Designing an antibody Fv against a bacterial MbtH-like domain-containing protein

Target sequence: MDELEDRRLYHVVVNDEEQYSIWADGSEIPAGWRTAGFTGDRAACLAHIEQVWTDLRPRSLREWAASNA

Starting heavy and light chains, each numbered sequentially: VH: EVQLVESGGGLVQPGGSLRLSCAASGFTFSEYFMSWVRQAPGKGLEWVSLIRMLTGNTYYADSVKGRFTISRDNSKNTLYLQMNSLRAEDTAVYYCARLGYVGLKLGMDVWGQGTLVTVSS VL: DIQMTQSPSSLSASVGDRVTITCQASQDIGSYLNWYQQKPGKAPKLLIYDATSLHTGVPSRFSGSGSGTDFTFTISSLQPEDIATYYCQQGDPSGTTFGQGTKVEIK

Here is the predicted structure of the unmutated complex.
Amino acid sequence: MDELEDRRLYHVVVNDEEQYSIWADGSEIPAGWRTAGFTGDRAACLAHIEQVWTDLRPRSLREWAASNA
Amino acid sequence: EVQLVESGGGLVQPGGSLRLSCAASGFTFSEYFMSWVRQAPGKGLEWVSLIRMLTGNTYYADSVKGRFTISRDNSKNTLYLQMNSLRAEDTAVYYCARLGYVGLKLGMDVWGQGTLVTVSS
Amino acid sequence: DIQMTQSPSSLSASVGDRVTITCQASQDIGSYLNWYQQKPGKAPKLLIYDATSLHTGVPSRFSGSGSGTDFTFTISSLQPEDIATYYCQQGDPSGTTFGQGTKVEIK
Repeated sequence: MDELEDRRLYHVVVNDEEQYSIWADGSEIPAGWRTAGFTGDRAACLAHIEQVWTDLRPRSLREWAASNA
Repeated sequence: EVQLVESGGGLVQPGGSLRLSCAASGFTFSEYFMSWVRQAPGKGLEWVSLIRMLTGNTYYADSVKGRFTISRDNSKNTLYLQMNSLRAEDTAVYYCARLGYVGLKLGMDVWGQGTLVTVSS
Repeated sequence: DIQMTQSPSSLSASVGDRVTITCQASQDIGSYLNWYQQKPGKAPKLLIYDATSLHTGVPSRFSGSGSGTDFTFTISSLQPEDIATYYCQQGDPSGTTFGQGTKVEIK
């Protein structure tokens, strides 16, 4: 049931390319990822990602595009 | 288990409209970006559109901007593509695809079987 | 837009051969490149993401390398089930593009 997952805590995680995901509290965060400083239920974490991840391009691509524009 | 199933393809005249659907199952649909990719007969893959996890932000290939509209209904686990002002060059098999779980996998890791759209007089 | 050019357009090789496909981007895309396999009459399957990372369940005979503008996809020992067309893709989700494909056949 989605209700049990809705009460579970998640961390918003971010990688060096400034891409975002969620990760369940209590699980080891995968290599290359770190907390983004937001914790909440699943819906809150996804809503947070929609607010903060506005440019979907990986950071390295944004930097190359800016250098070559 | 994880499955995407497209429907709504068919024969349509130039200038016509068609709506494609993609039913998702076996995963939490609202956690994934969704995309449409097409393939003209005997040709390569062409990206068409992307929609973010929650409704709002959408992205289109230049070849379809202003004519096609991607949308999703997370309560029905369904992705849509509204295609207007269809042209002969829109003839293709249309695939829906799931992008890998936000940021953890960066590719289109699940694809449907495709639905054929034929635009012909 | 970023154009992706694959070479060769097609190739024939024997079972057990090493197969190499190249993909060139029209601008520097870092490591943000994916590889797909499409068997005749089927939907594509993701093989490699982020230039070098194997997708879950993909056999280890498949590999990818490169960064910037020049990328390589390798099948270390071609198997009969590897008959397919292979596509590279620059992986910007907001404006992605595919290479034109490379058809791989067995002699």

All structures and binding effects here are computed, and only experiments could confirm them.

1. Problem: Is the heavy R52→W + heavy Y59→F variant a weaker or stronger partner for the target? Solution: Far weaker, the prediction suggests, so the starting design remains the template, our best so far. In CDR-H2, R52 forms a salt bridge with target E50, hydrogen-bonds to the backbone of target W53 and, like Y59, rests against target L56. The variant cannot be placed reliably. Tryptophan cannot supply arginine's charge, a plausible cause, although Y59 also loses its hydroxyl.

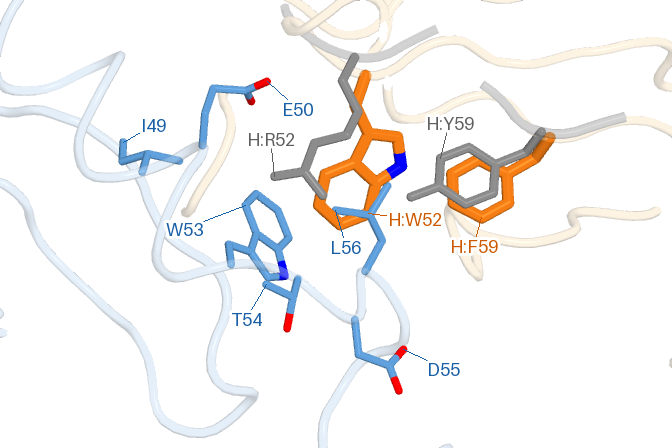
Heavy R52→W + Y59→F overlaid on the earlier pose near target E50, W53 and L56, with old side chains gray, new ones orange and target residues blue. Dashes in these pictures mark polar contacts in a single prediction; the text goes by what most predictions agree on, which may be fewer bonds.

2. Problem: How does heavy G103→D + light S94→D change binding? Solution: It erodes predicted binding, and the template stays. Heavy G103 in CDR-H3 has no steady contact, while light S94 in CDR-L3 lies against target L56. No dependable pose emerges. Burying either new carboxylate could be costly, but this round cannot separate them.

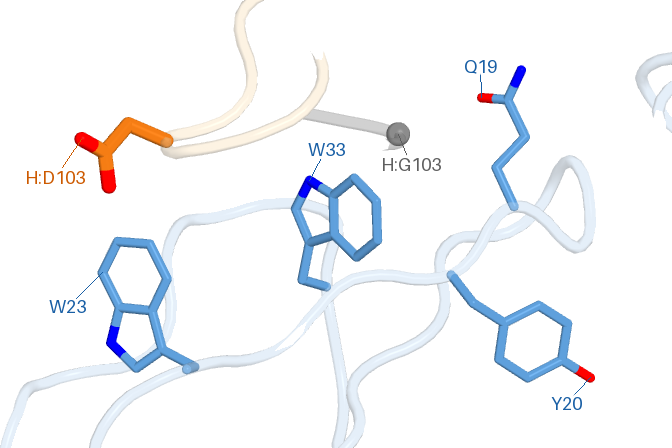
Heavy G103→D overlaid on the earlier pose near target Q19, Y20, W23 and W33.

3. Problem: Is heavy F33→L + heavy L104→I a stronger or weaker binder than the template? Solution: Weaker, by prediction, and neither replacement is kept. F33 in CDR-H1 packs against target W53 and L56, and L104 in CDR-H3 against target W23, P30 and W33. The variant's pose is uncertain. Both replacements stay hydrophobic, so shape, perhaps the missing ring, may matter.

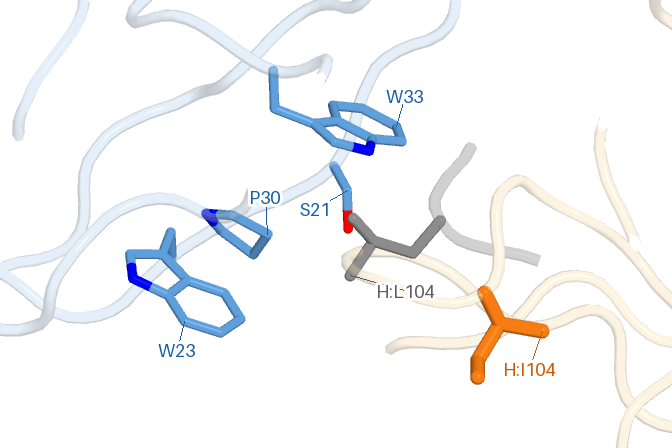
Heavy L104→I beside target S21, W23, P30 and W33.

4. Problem: For binding, is light S94→N an upgrade or a downgrade? Solution: A large predicted downgrade, so serine stays. S94 touches target L56, whereas the asparagine variant finds no convincing pose. A larger polar group may fit poorly against that leucine.

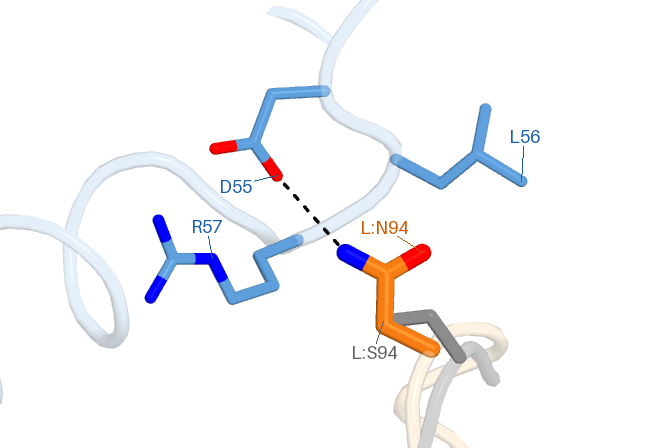
Light S94→N beside target D55, L56 and R57.

5. Problem: Is light I29→Y a weaker or stronger partner? Solution: Stronger, the prediction suggests, and it becomes the template. I29 in CDR-L1 has no steady contact, while tyrosine grazes target E17, P58, S60 and L61. Meanwhile light Y32 loses its hydrogen bond to target Q19 and its packing on P58. The longer reach may help, but such faint contacts hardly explain the gain.

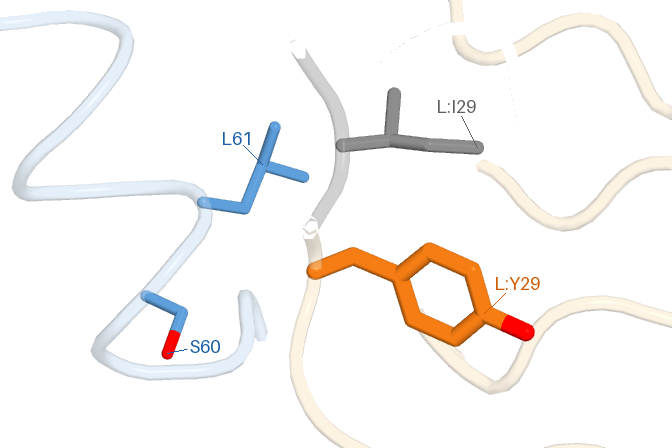
Light I29→Y beside target S60 and L61.

6. Problem: What does light S94→D do to binding on its own? Solution: It sharply erodes predicted binding and is dropped. Serine's contact with target L56 again gives way to an uncertain pose. Since neutral asparagine also fares badly, size or polarity is a likelier problem than charge alone.

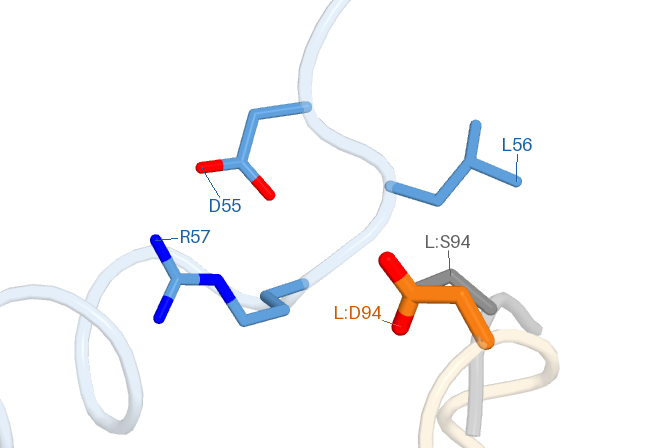
Light S94→D beside target D55, L56 and R57.

7. Problem: Does heavy T55→S + Y101→F + L104→I + K105→L bind more strongly or more weakly than the template? Solution: More strongly, by prediction, and all four carry forward. In CDR-H2, S55 keeps the backbone hydrogen bond to target E50 but loses threonine's other contacts there. In CDR-H3, F101 retains its bond to target S21 and packing on L46, adding a backbone-to-backbone bond with I22 and packing on W53. I104 keeps target S21, P30 and W33 but releases W23, and L105 brushes S21 where lysine had no steady contact.

Elsewhere, light D50 gains a hydrogen bond to target W33, and heavy L54 leaves target A47. A more hydrophobic loop may sit better along the target's strands, though no single replacement can claim the credit.

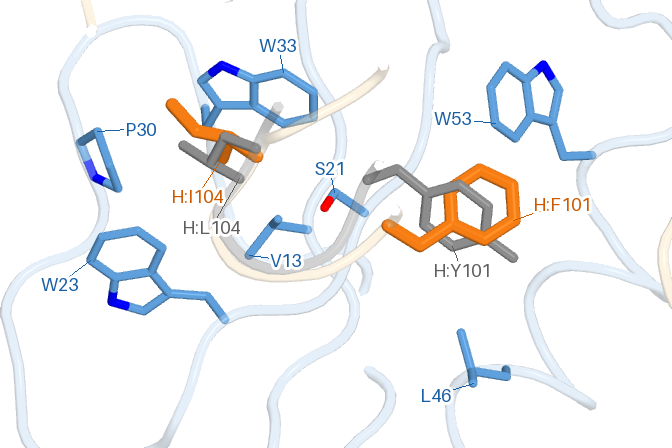
Heavy Y101→F + L104→I among target S21, W23, P30, W33, L46 and W53.

8. Problem: Is heavy F27→N + light D92→Y an upgrade or a downgrade? Solution: A predicted downgrade, leaving the template unchanged. Heavy N27 in CDR-H1 skims target M1, where phenylalanine had no steady contact. Light Y92 in CDR-L3 adds target L56 and L61 to aspartate's R57 and P58. However, light Q27 loses target W64, and light G91 its backbone bond to target Q19. The ring may displace its neighbors, or F27 may have supported its own loop.

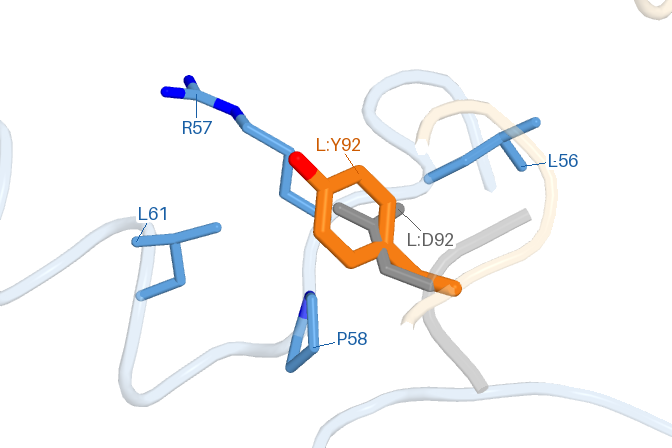
Light D92→Y beside target L56, R57, P58 and L61.

9. Problem: Does heavy T58→A + heavy L99→Y make a weaker or stronger partner? Solution: Stronger, according to the prediction, and both join the template. Neither position 58 in CDR-H2 nor 99 in CDR-H3 steadily touches the target, before or after. The contacts offer no explanation; an effect on loop shape is one possibility.

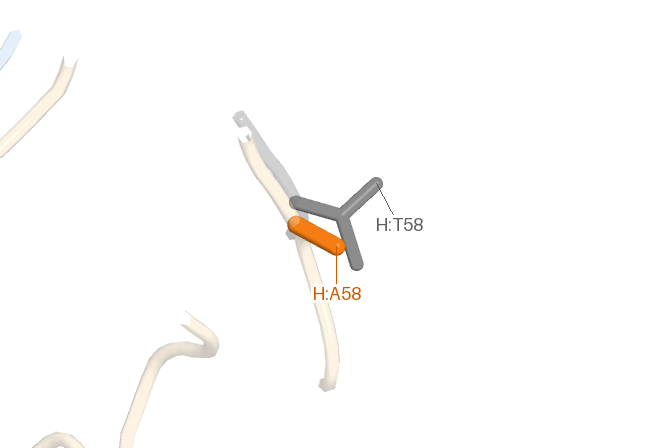
Heavy T58→A, with no target residue close enough to draw.

10. Problem: How does heavy I104→L + light Y29→I affect binding? Solution: It greatly erodes predicted binding, so the template holds. Either residue at heavy 104 now bonds to target S21 and packs on W23, P30 and W33. Light Y29 by now rests on target L61, whereas isoleucine only grazes S60. Light Y32 shifts from target W33 to Q19 and P58, and heavy F101 loses target I22 and W53. The contacts point toward position 29 without isolating it.

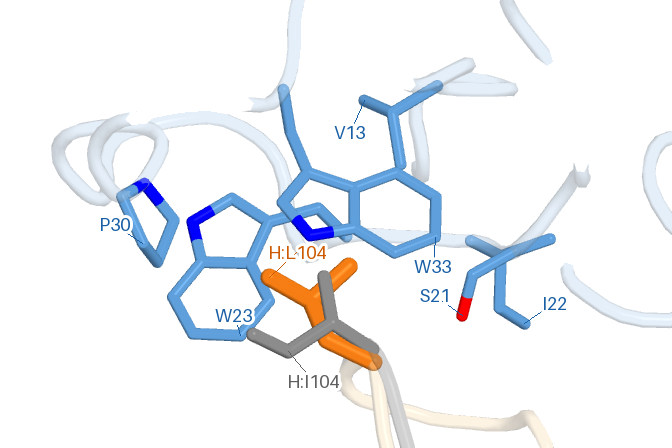
Heavy I104→L beside target S21, W23, P30 and W33.

11. Problem: Is heavy G103→V a stronger or weaker binder than the template? Solution: Weaker, as modelled, and glycine stays. Valine preserves the backbone-to-backbone bond with target I22 and adds packing on W23, but light I2 and light D92 both lose target L61. A branched side chain here may tilt the antibody, sacrificing distant contacts.

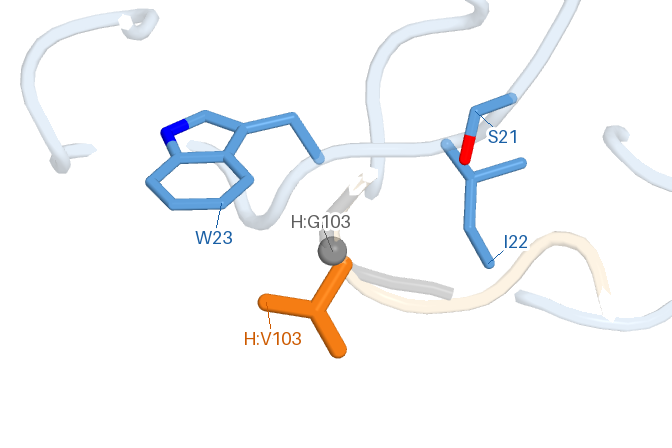
Heavy G103→V beside target S21, I22 and W23.

12. Problem: Is heavy M53→H an upgrade or a downgrade? Solution: A steep predicted downgrade, and it is discarded. M53 in CDR-H2 lies against target L46 and E50 on a helix. Histidine still touches L46 and bonds to its backbone, but leaves E50. Heavy F33 gains target W53, while heavy Y32 and I104 lose their bonds to target R42 and S21, respectively. Flexible methionine probably follows this surface better than a rigid polar ring.

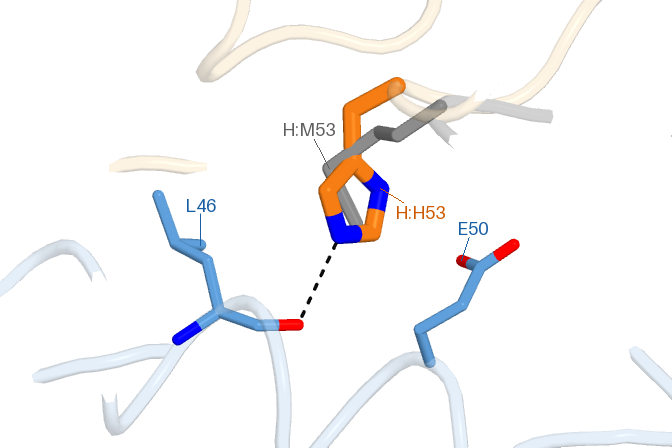
Heavy M53→H beside target L46 and E50.

13. Problem: Is heavy F33→S + heavy L50→Y + light Y29→T + light Y32→M a weaker or stronger partner? Solution: Much weaker, the prediction suggests, and none is kept. Heavy S33 loses target L56, which heavy Y50 in CDR-H2 now packs against more fully than leucine did. Light T29 loses target L61, and light M32 trades W33 for Q19 and P58.

Heavy M53 and L54 gain target I49 and A47, but light D50, G91 and D92 lose target W33, Q19 and L61, respectively. Removing three aromatic rings may cost more than one new ring repays, though blame cannot be apportioned.

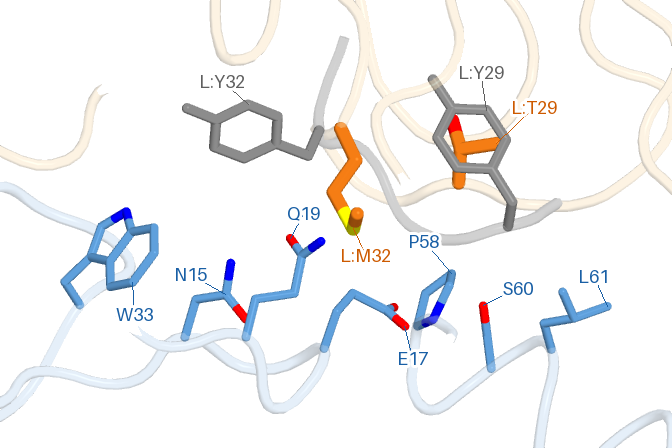
Light Y32→M + Y29→T near target Q19, W33, P58 and L61.

14. Problem: What does heavy Y32→H + heavy I104→L do to binding? Solution: It erodes predicted binding, and the template stands. Y32 in CDR-H1 hydrogen-bonds to target R42, which the shorter histidine scarcely reaches. Leucine again matches isoleucine's contacts, while light Y29 and D92 lose target L61. The missing hydrogen bond is a reasonable suspect, but the replacements are not tested apart.

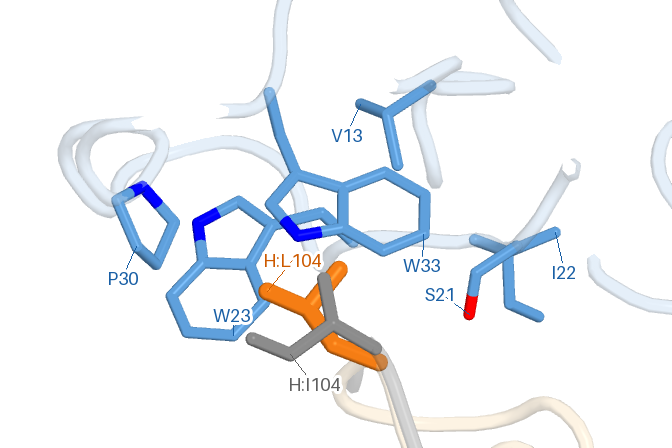
Heavy I104→L near target S21, W23, P30 and W33.

15. Problem: Is light Y29→I alone a stronger or weaker binder than the template? Solution: Far weaker, by prediction, so tyrosine stays. Isoleucine loses target L61, as does light D92, and light Y32 moves from target W33 to N15 and E17. Together with round 5, this suggests that tyrosine helps seat the light chain against L61.

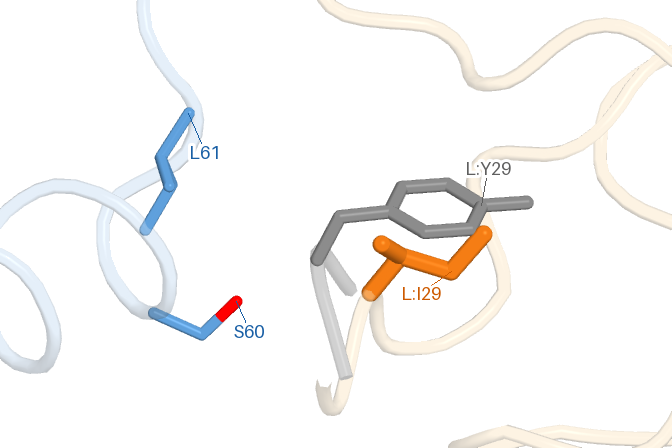
Light Y29→I beside target S60 and L61.

The best design is the round 9 template, which carries light I29→Y and heavy T55→S + T58→A + L99→Y + Y101→F + L104→I + K105→L. It is predicted to bind far better than the start, with a confidently modelled interface.

Final sequences: VH: EVQLVESGGGLVQPGGSLRLSCAASGFTFSEYFMSWVRQAPGKGLEWVSLIRMLSGNAYYADSVKGRFTISRDNSKNTLYLQMNSLRAEDTAVYYCARYGFVGILLGMDVWGQGTLVTVSS VL: DIQMTQSPSSLSASVGDRVTITCQASQDYGSYLNWYQQKPGKAPKLLIYDATSLHTGVPSRFSGSGSGTDFTFTISSLQPEDIATYYCQQGDPSGTTFGQGTKVEIK

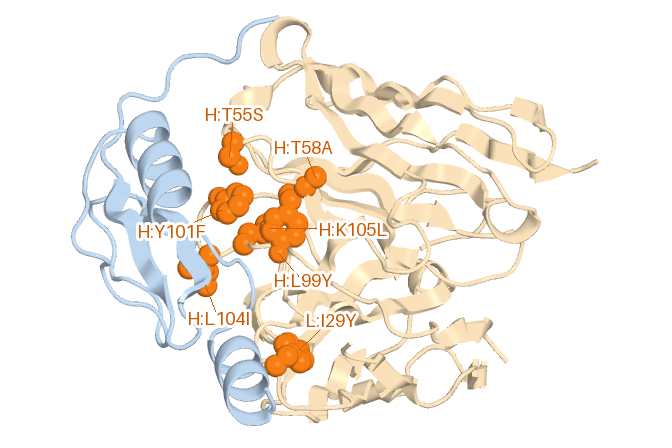
The final complex, with the target pale blue, the binder pale orange and side chains that differ from the start as orange spheres.

What does this target want? Along its helix, the predictions favor flexible, nonpolar heavy M53 against target L46, flanked by polar partners: heavy R52 for target E50, and heavy E31 and Y32 for target R42. Along its strands, they favor a hydrophobic CDR-H3 with backbone bonds to target S21 and I22, phenylalanine at heavy 101, glycine at 103 and an aliphatic residue at 104 facing target W23, P30 and W33. Around target L56 they favor aromatic heavy F33 and small light S94, and at target L61, tyrosine at light 29.

The clearest predicted penalties, each from a lone replacement, are asparagine or aspartate at light 94, isoleucine at light 29, histidine at heavy 53 and valine at heavy 103. The predictions also caution against gaining a local contact at the expense of the light chain's hold on target L61.